Substitutions in a minibinder against a Streptomyces protein

The target was a putative restriction endonuclease domain-containing protein from Streptomyces, possibly represented here by a single domain. Its site comprised a helical stretch with both hydrophobic and charged side chains, together with neighboring strands and loops.

Target sequence: MIPAPGAKHQRASSRLWHVLDAAAEAAGAPVEVLKTVNVVLPEGLFIPDIAVVDARTVDEDPVACEAEAVLLVVVVSSPASRRIDRLFKPPFYADGGIEHLWRLELEPVPALIVSQLENGRYMERTVAEEGRMTLIEKPFPVEADPAALVRRKR

The starting design was a three-helix binder of 66 residues: QKRRAEDALSAQELLDILEGILSNESLTEEQKEAAVRDAMEYFIENSNSESFKRLFRRSFKEFFEQ

Folding the sequences together gives this model.
């Protein structure tokens, strides 16, 4: 039995979901922001932490989203998962043709790595670093500060 | 969560196994590399998907070339 992600991972994932959902709403983007949804890739089913999916596909209530309907996947990395998330997961999403891949690294310093598919590989476009708001233009305008995603409440 | 038996292991299950190896503080880096190699060879031998094997070999190569 594989243990579930820890509470810090869950907290960061939920906060990034909220940021993405609010940004999609503000942009009028025709998408749904989903957590922990099955995505059908050529190599099998994958379960990203967050998927931004064409809203019309969601209205059909599928048990798994076809890769063609997915605009963005987000992977939230703990220190333990970082090498897998950086090296082994991206090629599978790329083979599915998913245009945008974001990786949120939590420790030692939170960072959001924003990449876009080009010629079968993800190219880093932006790295959002803690301590400032960074504007990410695609798939729709999103402002994010990774520090807010991991911030402890008082 | 019934899996197709002929698919043996999903890509997600393999990634979970690799994460377990890499996070094992009782292993040296050399031991982690050997265990990753063994796990990947096992999955490659038991996979029916040529695209899966190709992608995994690429990630395997990158893992050891840094």
């Amino acid at each position: 039995m594989i243990p579930a992600p820890g509470a810090k991972h869950q907290r960061a994932s939920s906060r990034l979901w909220h940021v993405l959902d609010a940004a999609a709403e503000a942009a009028g983007a025709p998408v749904e922001v989903l957590k922990t949804v099955n995505v059908v890739l050529p190599e099998g089913l994958f379960i990203p932490d967050i998927a931004v999916v064409d809203a019309r596909t969601v209205d059909e209530d599928p048990v798994a989203c076809e890769a063609e309907a997915v605009l963005l996947v987000v992977v939230v990395s703990s220190p333990a998962s970082r090498r897998i998330d950086r090296l082994f997961k991206p090629p599978f999403y790329a083979d599915g043709g998913i245009e945008h891949l974001w990786r949120l690294e939590l420790e030692p310093v939170p960072a959001l790595i924003v990449s876009q598919l080009e010629n079968g590989r993800y190219m880093e476009r932006t790295v959002a670093e803690e301590g400032r708001m960074t504007l990410i233009e695609k798939p729709f305008p999103v402002e994010a500060d990774p520090a807010a995603l991991v911030r402890r409440k008082r | 969560q019934k899996r197709r038996a002929e698919d043996a292991l999903s890509a997600q299950e393999l990634l979970d196994i690799l994460e377990g190896i890499l996070s094992n503080e009782s292993l040296t880096e050399e031991q982690k590399e050997a265990a990753v190699r063994d796990a990947m060879e096992y999955f490659i031998e038991n996979s029916n998907s040529e695209s899966f094997k190709r992608l995994f070999r690429r990630s395997f190569k990158e893992f050891f070339e840094q």

Structures and outcomes were all computed, so every statement about binding is a prediction from a modeled interface rather than a measurement. Each candidate was made from, and compared with, the best design so far.

The first candidate carried E19H+L55F+F60L+Q66E. In binder helix 1, E19 had touched target S81. In helix 3, L55 had rested against target E43, P91, F92 and D95, and F60 had grazed F88, while the terminal Q66 had only brushed R86. Predicted binding was stronger, and all four substitutions were carried forward. H19 met target I2 and P3, F55 lay against G120 and R121, and L60 remained peripheral. E66 formed salt bridges with target R83 and R86, a plausible benefit of placing an acid beside arginines, although no single substitution could be credited.

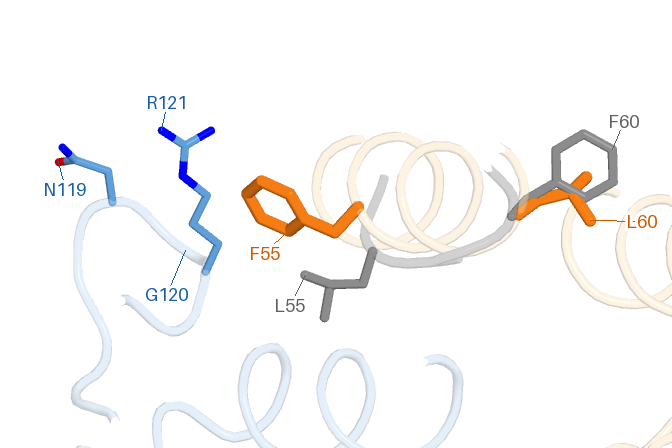
L55F and F60L near target N119, G120 and R121, with the old binder laid onto the new pose; old side chains are gray, new ones orange and target residues blue. Only one of the repeated predictions is pictured each time, with dashes for its possible hydrogen bonds; some don't hold up in repeat predictions, and the text doesn't count them.

Next came L18Y, in helix 1, where the leucine had contacted target F88. This candidate was predicted to bind more tightly and became the best design so far. The tyrosine made no persistent contact with the target, although binder D16 now reached target I2 and binder H19 hydrogen-bonded to the backbone of A80. Any benefit may therefore have been indirect.

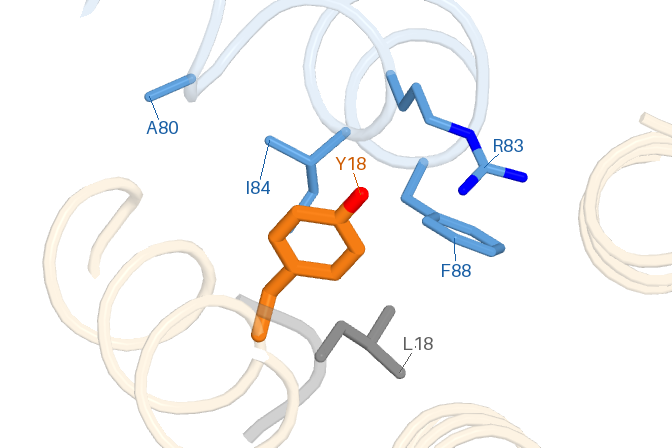
L18Y with target A80, R83, I84 and F88.

S59G removed a helix 3 serine that had hydrogen-bonded to the backbone of target L87 and touched L87 and F88. The substitution was predicted to diminish binding sharply and was discarded. The complex could not be modeled reliably, leaving the new contacts unknown. Glycine lacks the hydroxyl and tends to loosen helices, and either effect could have contributed.

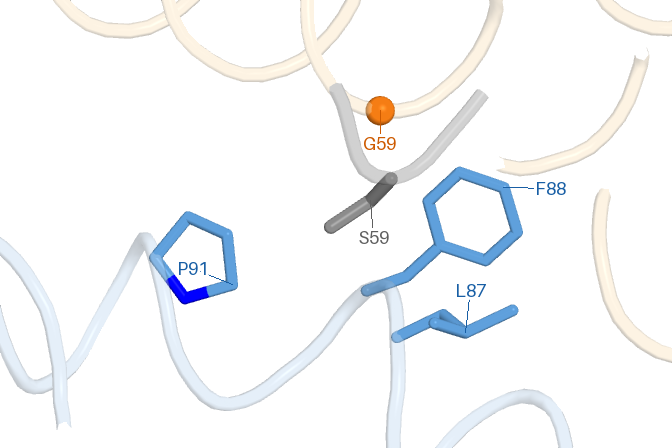
S59G with target L87, F88 and P91.

In A11P+F56M, the helix 1 alanine had touched target F46, and the helix 3 phenylalanine had lain against F88, P91 and F92. The pair was predicted to boost binding and was retained. P11 contacted target E43, G44, F46 and F92, while M56 kept the partners of its predecessor. Proline often disrupts a helix, but here its compact ring may have fitted the aromatic surface well. Flexible methionine may also have helped; the two effects were not separated.

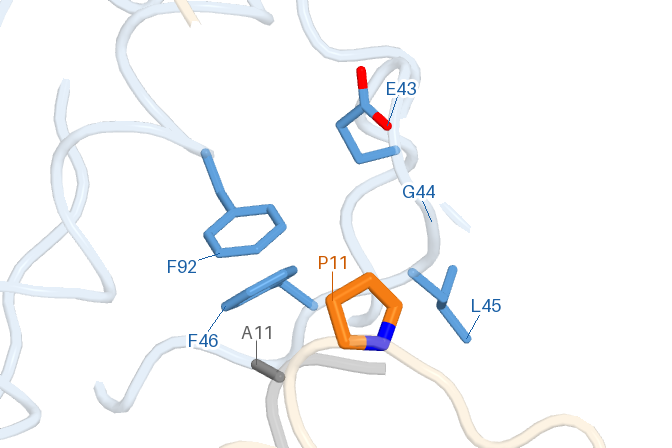
A11P with target E43, G44, L45, F46 and F92, the old binder laid onto the new pose.

F55E put an acid in place of the helix 3 ring that by then touched target P90, P91, A94, R121 and Y122. Predicted binding was essentially unchanged, and F55 stayed. The glutamate contacted only target P91 and R121, while binder R58 also came against R121. The broad reach of the ring thus appeared dispensable, perhaps because this partly polar edge of the site could accommodate a charge.

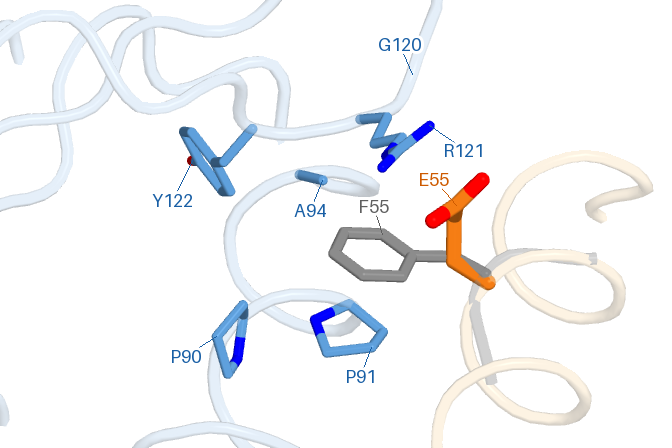
F55E with target P90, P91, A94, G120, R121 and Y122.

Y18L restored the original helix 1 residue, replacing a tyrosine that only skimmed target I84. The reversal was predicted to be helpful and was adopted. L18 settled against target I84 and F88, and binder L14 gained contact with F92, although binder Q12 lost its hold on F46 and I47. Since the opposite exchange had been favored earlier, the preference may have depended on the intervening A11P+F56M rather than on leucine being inherently superior.

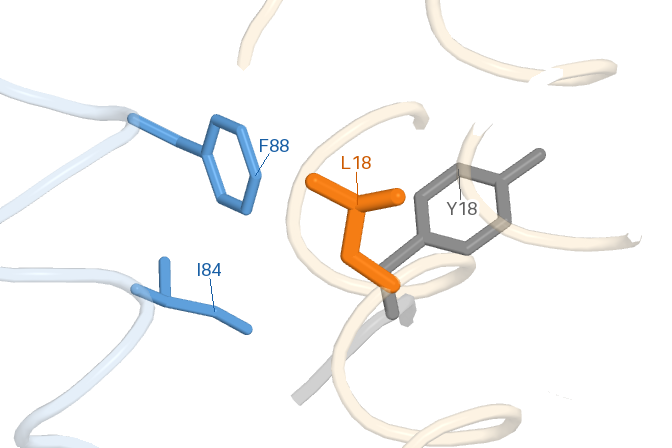
Y18L with target I84 and F88.

The next candidate, Q12M+M40E+F43H+F52L, involved all three helices. Q12 in helix 1 had lightly touched target L45 and F46. In helix 2, M40 had contacted target F88 and F43 had contacted F92, while F52 in helix 3 had covered target E43, P91, F92 and D95. Predicted binding was much weaker, and the set was dropped. M12 rested on target F46 and the other new residues kept the old partners, but binder S47 lost its hydrogen bond to target E43 and binder M56 left F88. A charge against F88 and reduced hydrophobic cover of F92 were possible causes, neither tested alone.

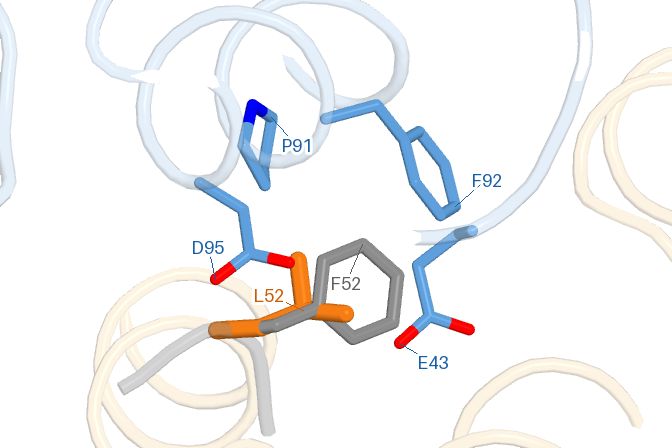
F52L with target E43, P91, F92 and D95.

P11R+L15W altered two helix 1 residues: P11, which had touched target E43, G44, F46 and F92, and L15, which had touched F46 and K89. This design was predicted to bind far more weakly and was not kept. No trustworthy bound arrangement emerged. Both replacements were much larger and may have crowded the surface around target F46.

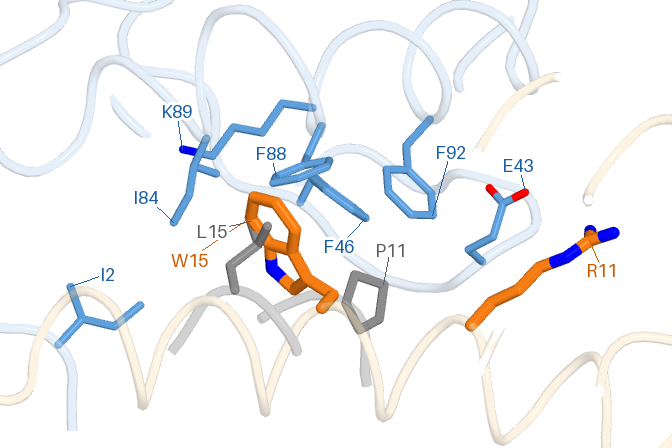
P11R and L15W with target I2, E43, F46, I84, F88, K89 and F92.

F43Y added a hydroxyl to the helix 2 ring that lay against target F92. Predicted binding became stronger, making this the best design so far. Binder Y43 preserved the F92 contact while also touching and hydrogen-bonding to target E43. Elsewhere, binder S51 gained a hydrogen bond to target D95, and binder L15 reached F88. Tyrosine probably suited this boundary because it could serve an aromatic and an acidic neighbor at once.

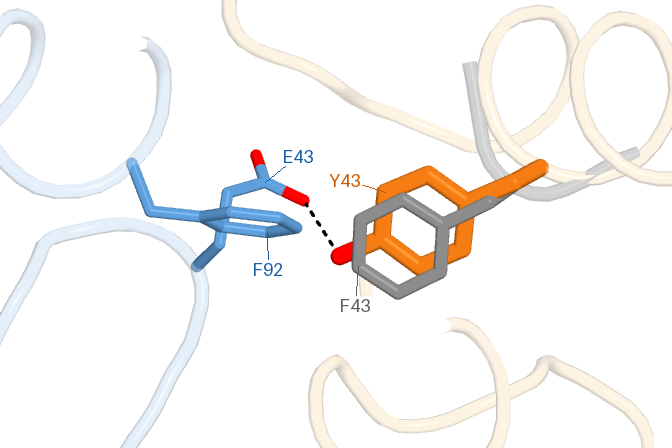
Binder F43Y with target E43 and F92.

In L15F+S51T, the helix 1 leucine had contacted target F46, F88 and K89, and the helix 3 serine had hydrogen-bonded to D95. Together the substitutions were predicted to be very harmful, and neither was retained. F15 added contacts with target I84 and F92, but T51 touched target E43 instead of bonding to D95. Binder D16 also lost its backbone hydrogen bond to target I2, and binder H19 left that residue. The larger ring may have displaced helix 1, though the lost D95 bond could also have mattered.

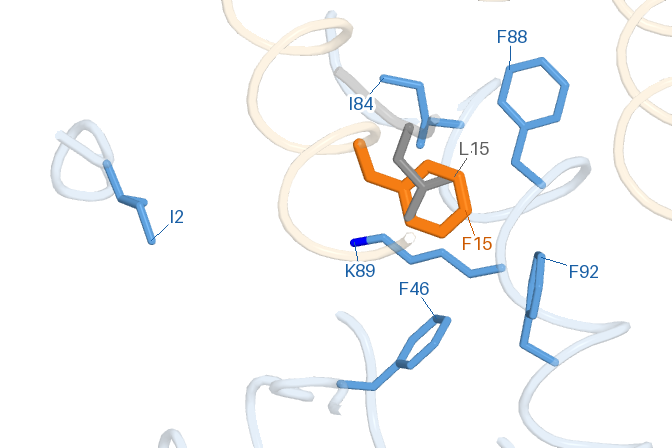
L15F with target I2, F46, I84, F88, K89 and F92.

Y43R replaced the helix 2 tyrosine that had hydrogen-bonded to target E43 and leaned against F92. It was predicted to diminish binding, so the tyrosine remained. Arginine formed a salt bridge with target E43 and a hydrogen bond to its backbone, but no longer touched F92. Charge pairing apparently did not compensate for the loss of the aromatic ring.

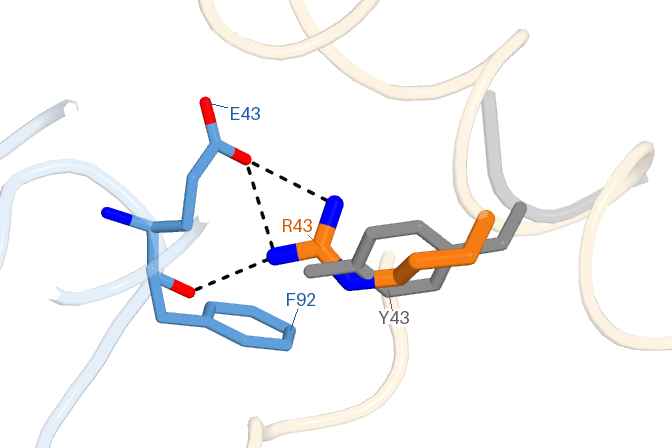
Binder Y43R with target E43 and F92.

L22F enlarged a helix 1 side chain that had contacted target R83 and I84. The exchange was predicted to be harmless but offered no clear gain, and L22 was kept. F22 held both partners and also reached target F88, while binder L15 lost its F88 contact. One hydrophobic contact may simply have been traded for another.

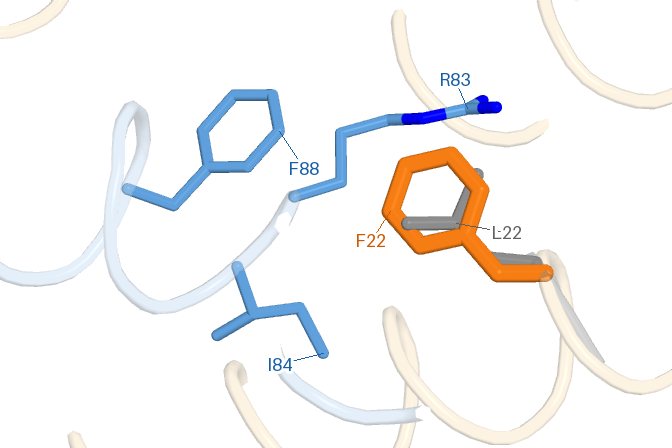
L22F with target R83, I84 and F88.

L15Y+F55R+R58Q+S59M followed. L15 in helix 1 had touched target F46, F88 and K89. In helix 3, F55 had contacted target P91, A94, D95 and G120; R58 had hydrogen-bonded to the G120 backbone while lying against the like-charged R121; and S59 had bonded to the L87 backbone. Predicted binding was far weaker, and the candidate was set aside. Y15 left target F46 and hydrogen-bonded to D85, and R55 formed a salt bridge with D95. However, Q58 made no lasting contact, and M59 touched target L87 and F88 without the hydrogen bond. As with L15F+S51T, binder D16 and H19 lost interactions with target I2. Bulk at position 15 and the missing backbone bonds were both plausible explanations.

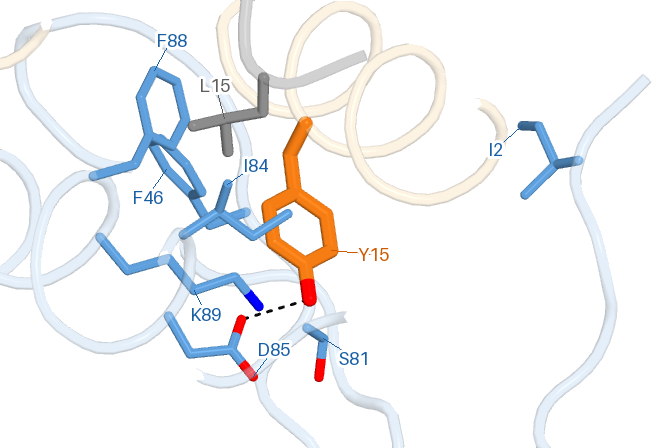
L15Y with target I2, F46, S81, I84, D85, F88 and K89.

M56W introduced tryptophan where the helix 3 methionine had nestled among target F88, P91 and F92. The resulting design was predicted to bind much more weakly, and M56 was retained. W56 touched target F88 and P91 but not F92, and neighboring binder F55 lost contact with A94, D95 and G120. The double ring was probably too large for a space that had accepted phenylalanine and methionine.

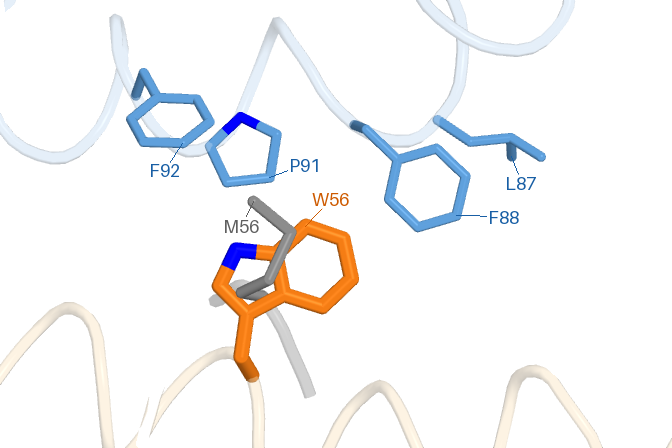
M56W with target L87, F88, P91 and F92.

D16E lengthened a helix 1 acid that had touched target M1 and hydrogen-bonded to the I2 backbone. Predicted binding hardly changed, so D16 stayed. E16 contacted target I2 without that bond, while binder Q12 gained one to the backbone of L45. Either the new bond offset the loss or the original contributed little.

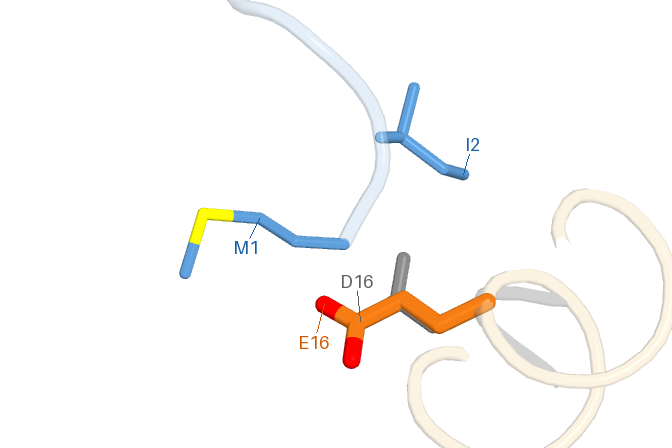
D16E with target M1 and I2.

Another candidate combined P11F+D16F+L22K+Y43K. In helix 1, P11 had contacted target E43, F46 and F92, D16 had engaged M1 and the I2 backbone, and L22 had touched R83 and I84. Y43 in helix 2 had spanned target E43 and F92. The combination was predicted to diminish binding greatly and was not carried forward. F11 touched target G44, F46 and F92, F16 touched only M1, and K22 exchanged its side-chain contacts for a hydrogen bond to the A80 backbone. K43 stayed against target F92 and formed a salt bridge with E43. Binder L15 lost target F88 and K89, and binder H19 lost I2, suggesting that helix 1 had shifted, though the responsible substitution was unclear.

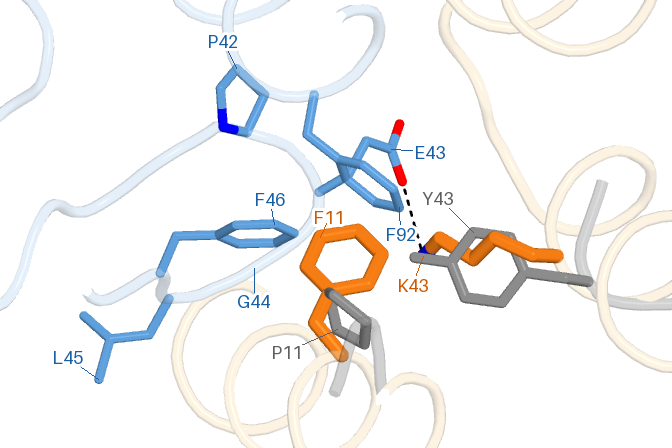
Binder P11F and Y43K with target P42, E43, G44, L45, F46 and F92.

L60E placed an acid at a helix 3 position where leucine had only grazed target F88. The substitution was predicted to be harmful and was not adopted. E60 was equally marginal, so direct contact did not explain the result. Binder S51 and F55 both lost their interactions with target D95, and the charge may have disturbed how the binder's helices sat together.

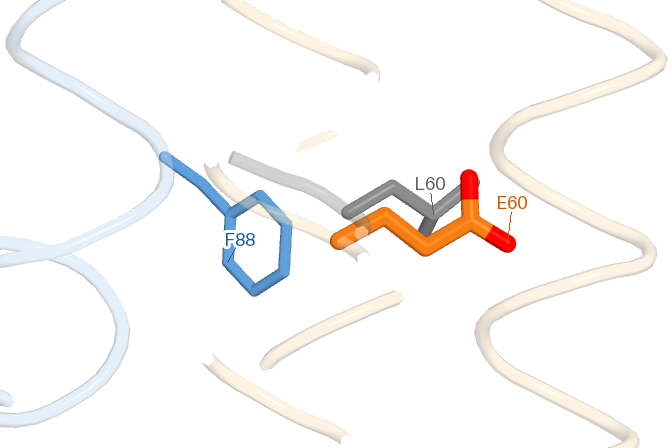
L60E with target F88.

The best design overall was the candidate that introduced F43Y. It differed from the start by A11P+E19H+F43Y+L55F+F56M+F60L+Q66E, had a confidently modeled interface and was predicted to bind far more tightly.

Its sequence was: QKRRAEDALSPQELLDILHGILSNESLTEEQKEAAVRDAMEYYIENSNSESFKRFMRRSLKEFFEE

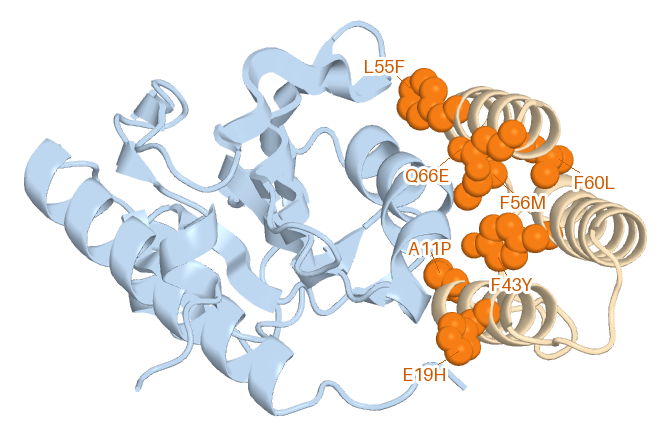
The whole final complex, with the target pale blue, the binder pale orange and side chains that differ from the start as orange spheres.

Overall, the predictions favored close hydrophobic cover of target F46, I84, F88, P91 and F92, supplied chiefly by binder P11, L15, L18, L22, M40, F52 and M56. Around this center, they favored tyrosine at binder position 43, joining target F92 and E43, and serine at 59, bonded to the L87 backbone. The best design also paired binder E62 and E66 with the target's R83/R86 patch, and S49 and S51 with D95, although these pairings were not tested individually. Positions 16, 22 and 55 tolerated glutamate, phenylalanine and glutamate, respectively, and the preference at 18 appeared to depend on context. The predictions argued against tryptophan at 56, glycine at 59, arginine at 43 and glutamate at 60. Aromatic residues at 15 and large residues at 11 also appeared unfavorable, but were seen only alongside other substitutions. Extra contacts or salt bridges alone did not ensure stronger predicted binding, which seemed to depend more on side chains that fitted without displacing their neighbors.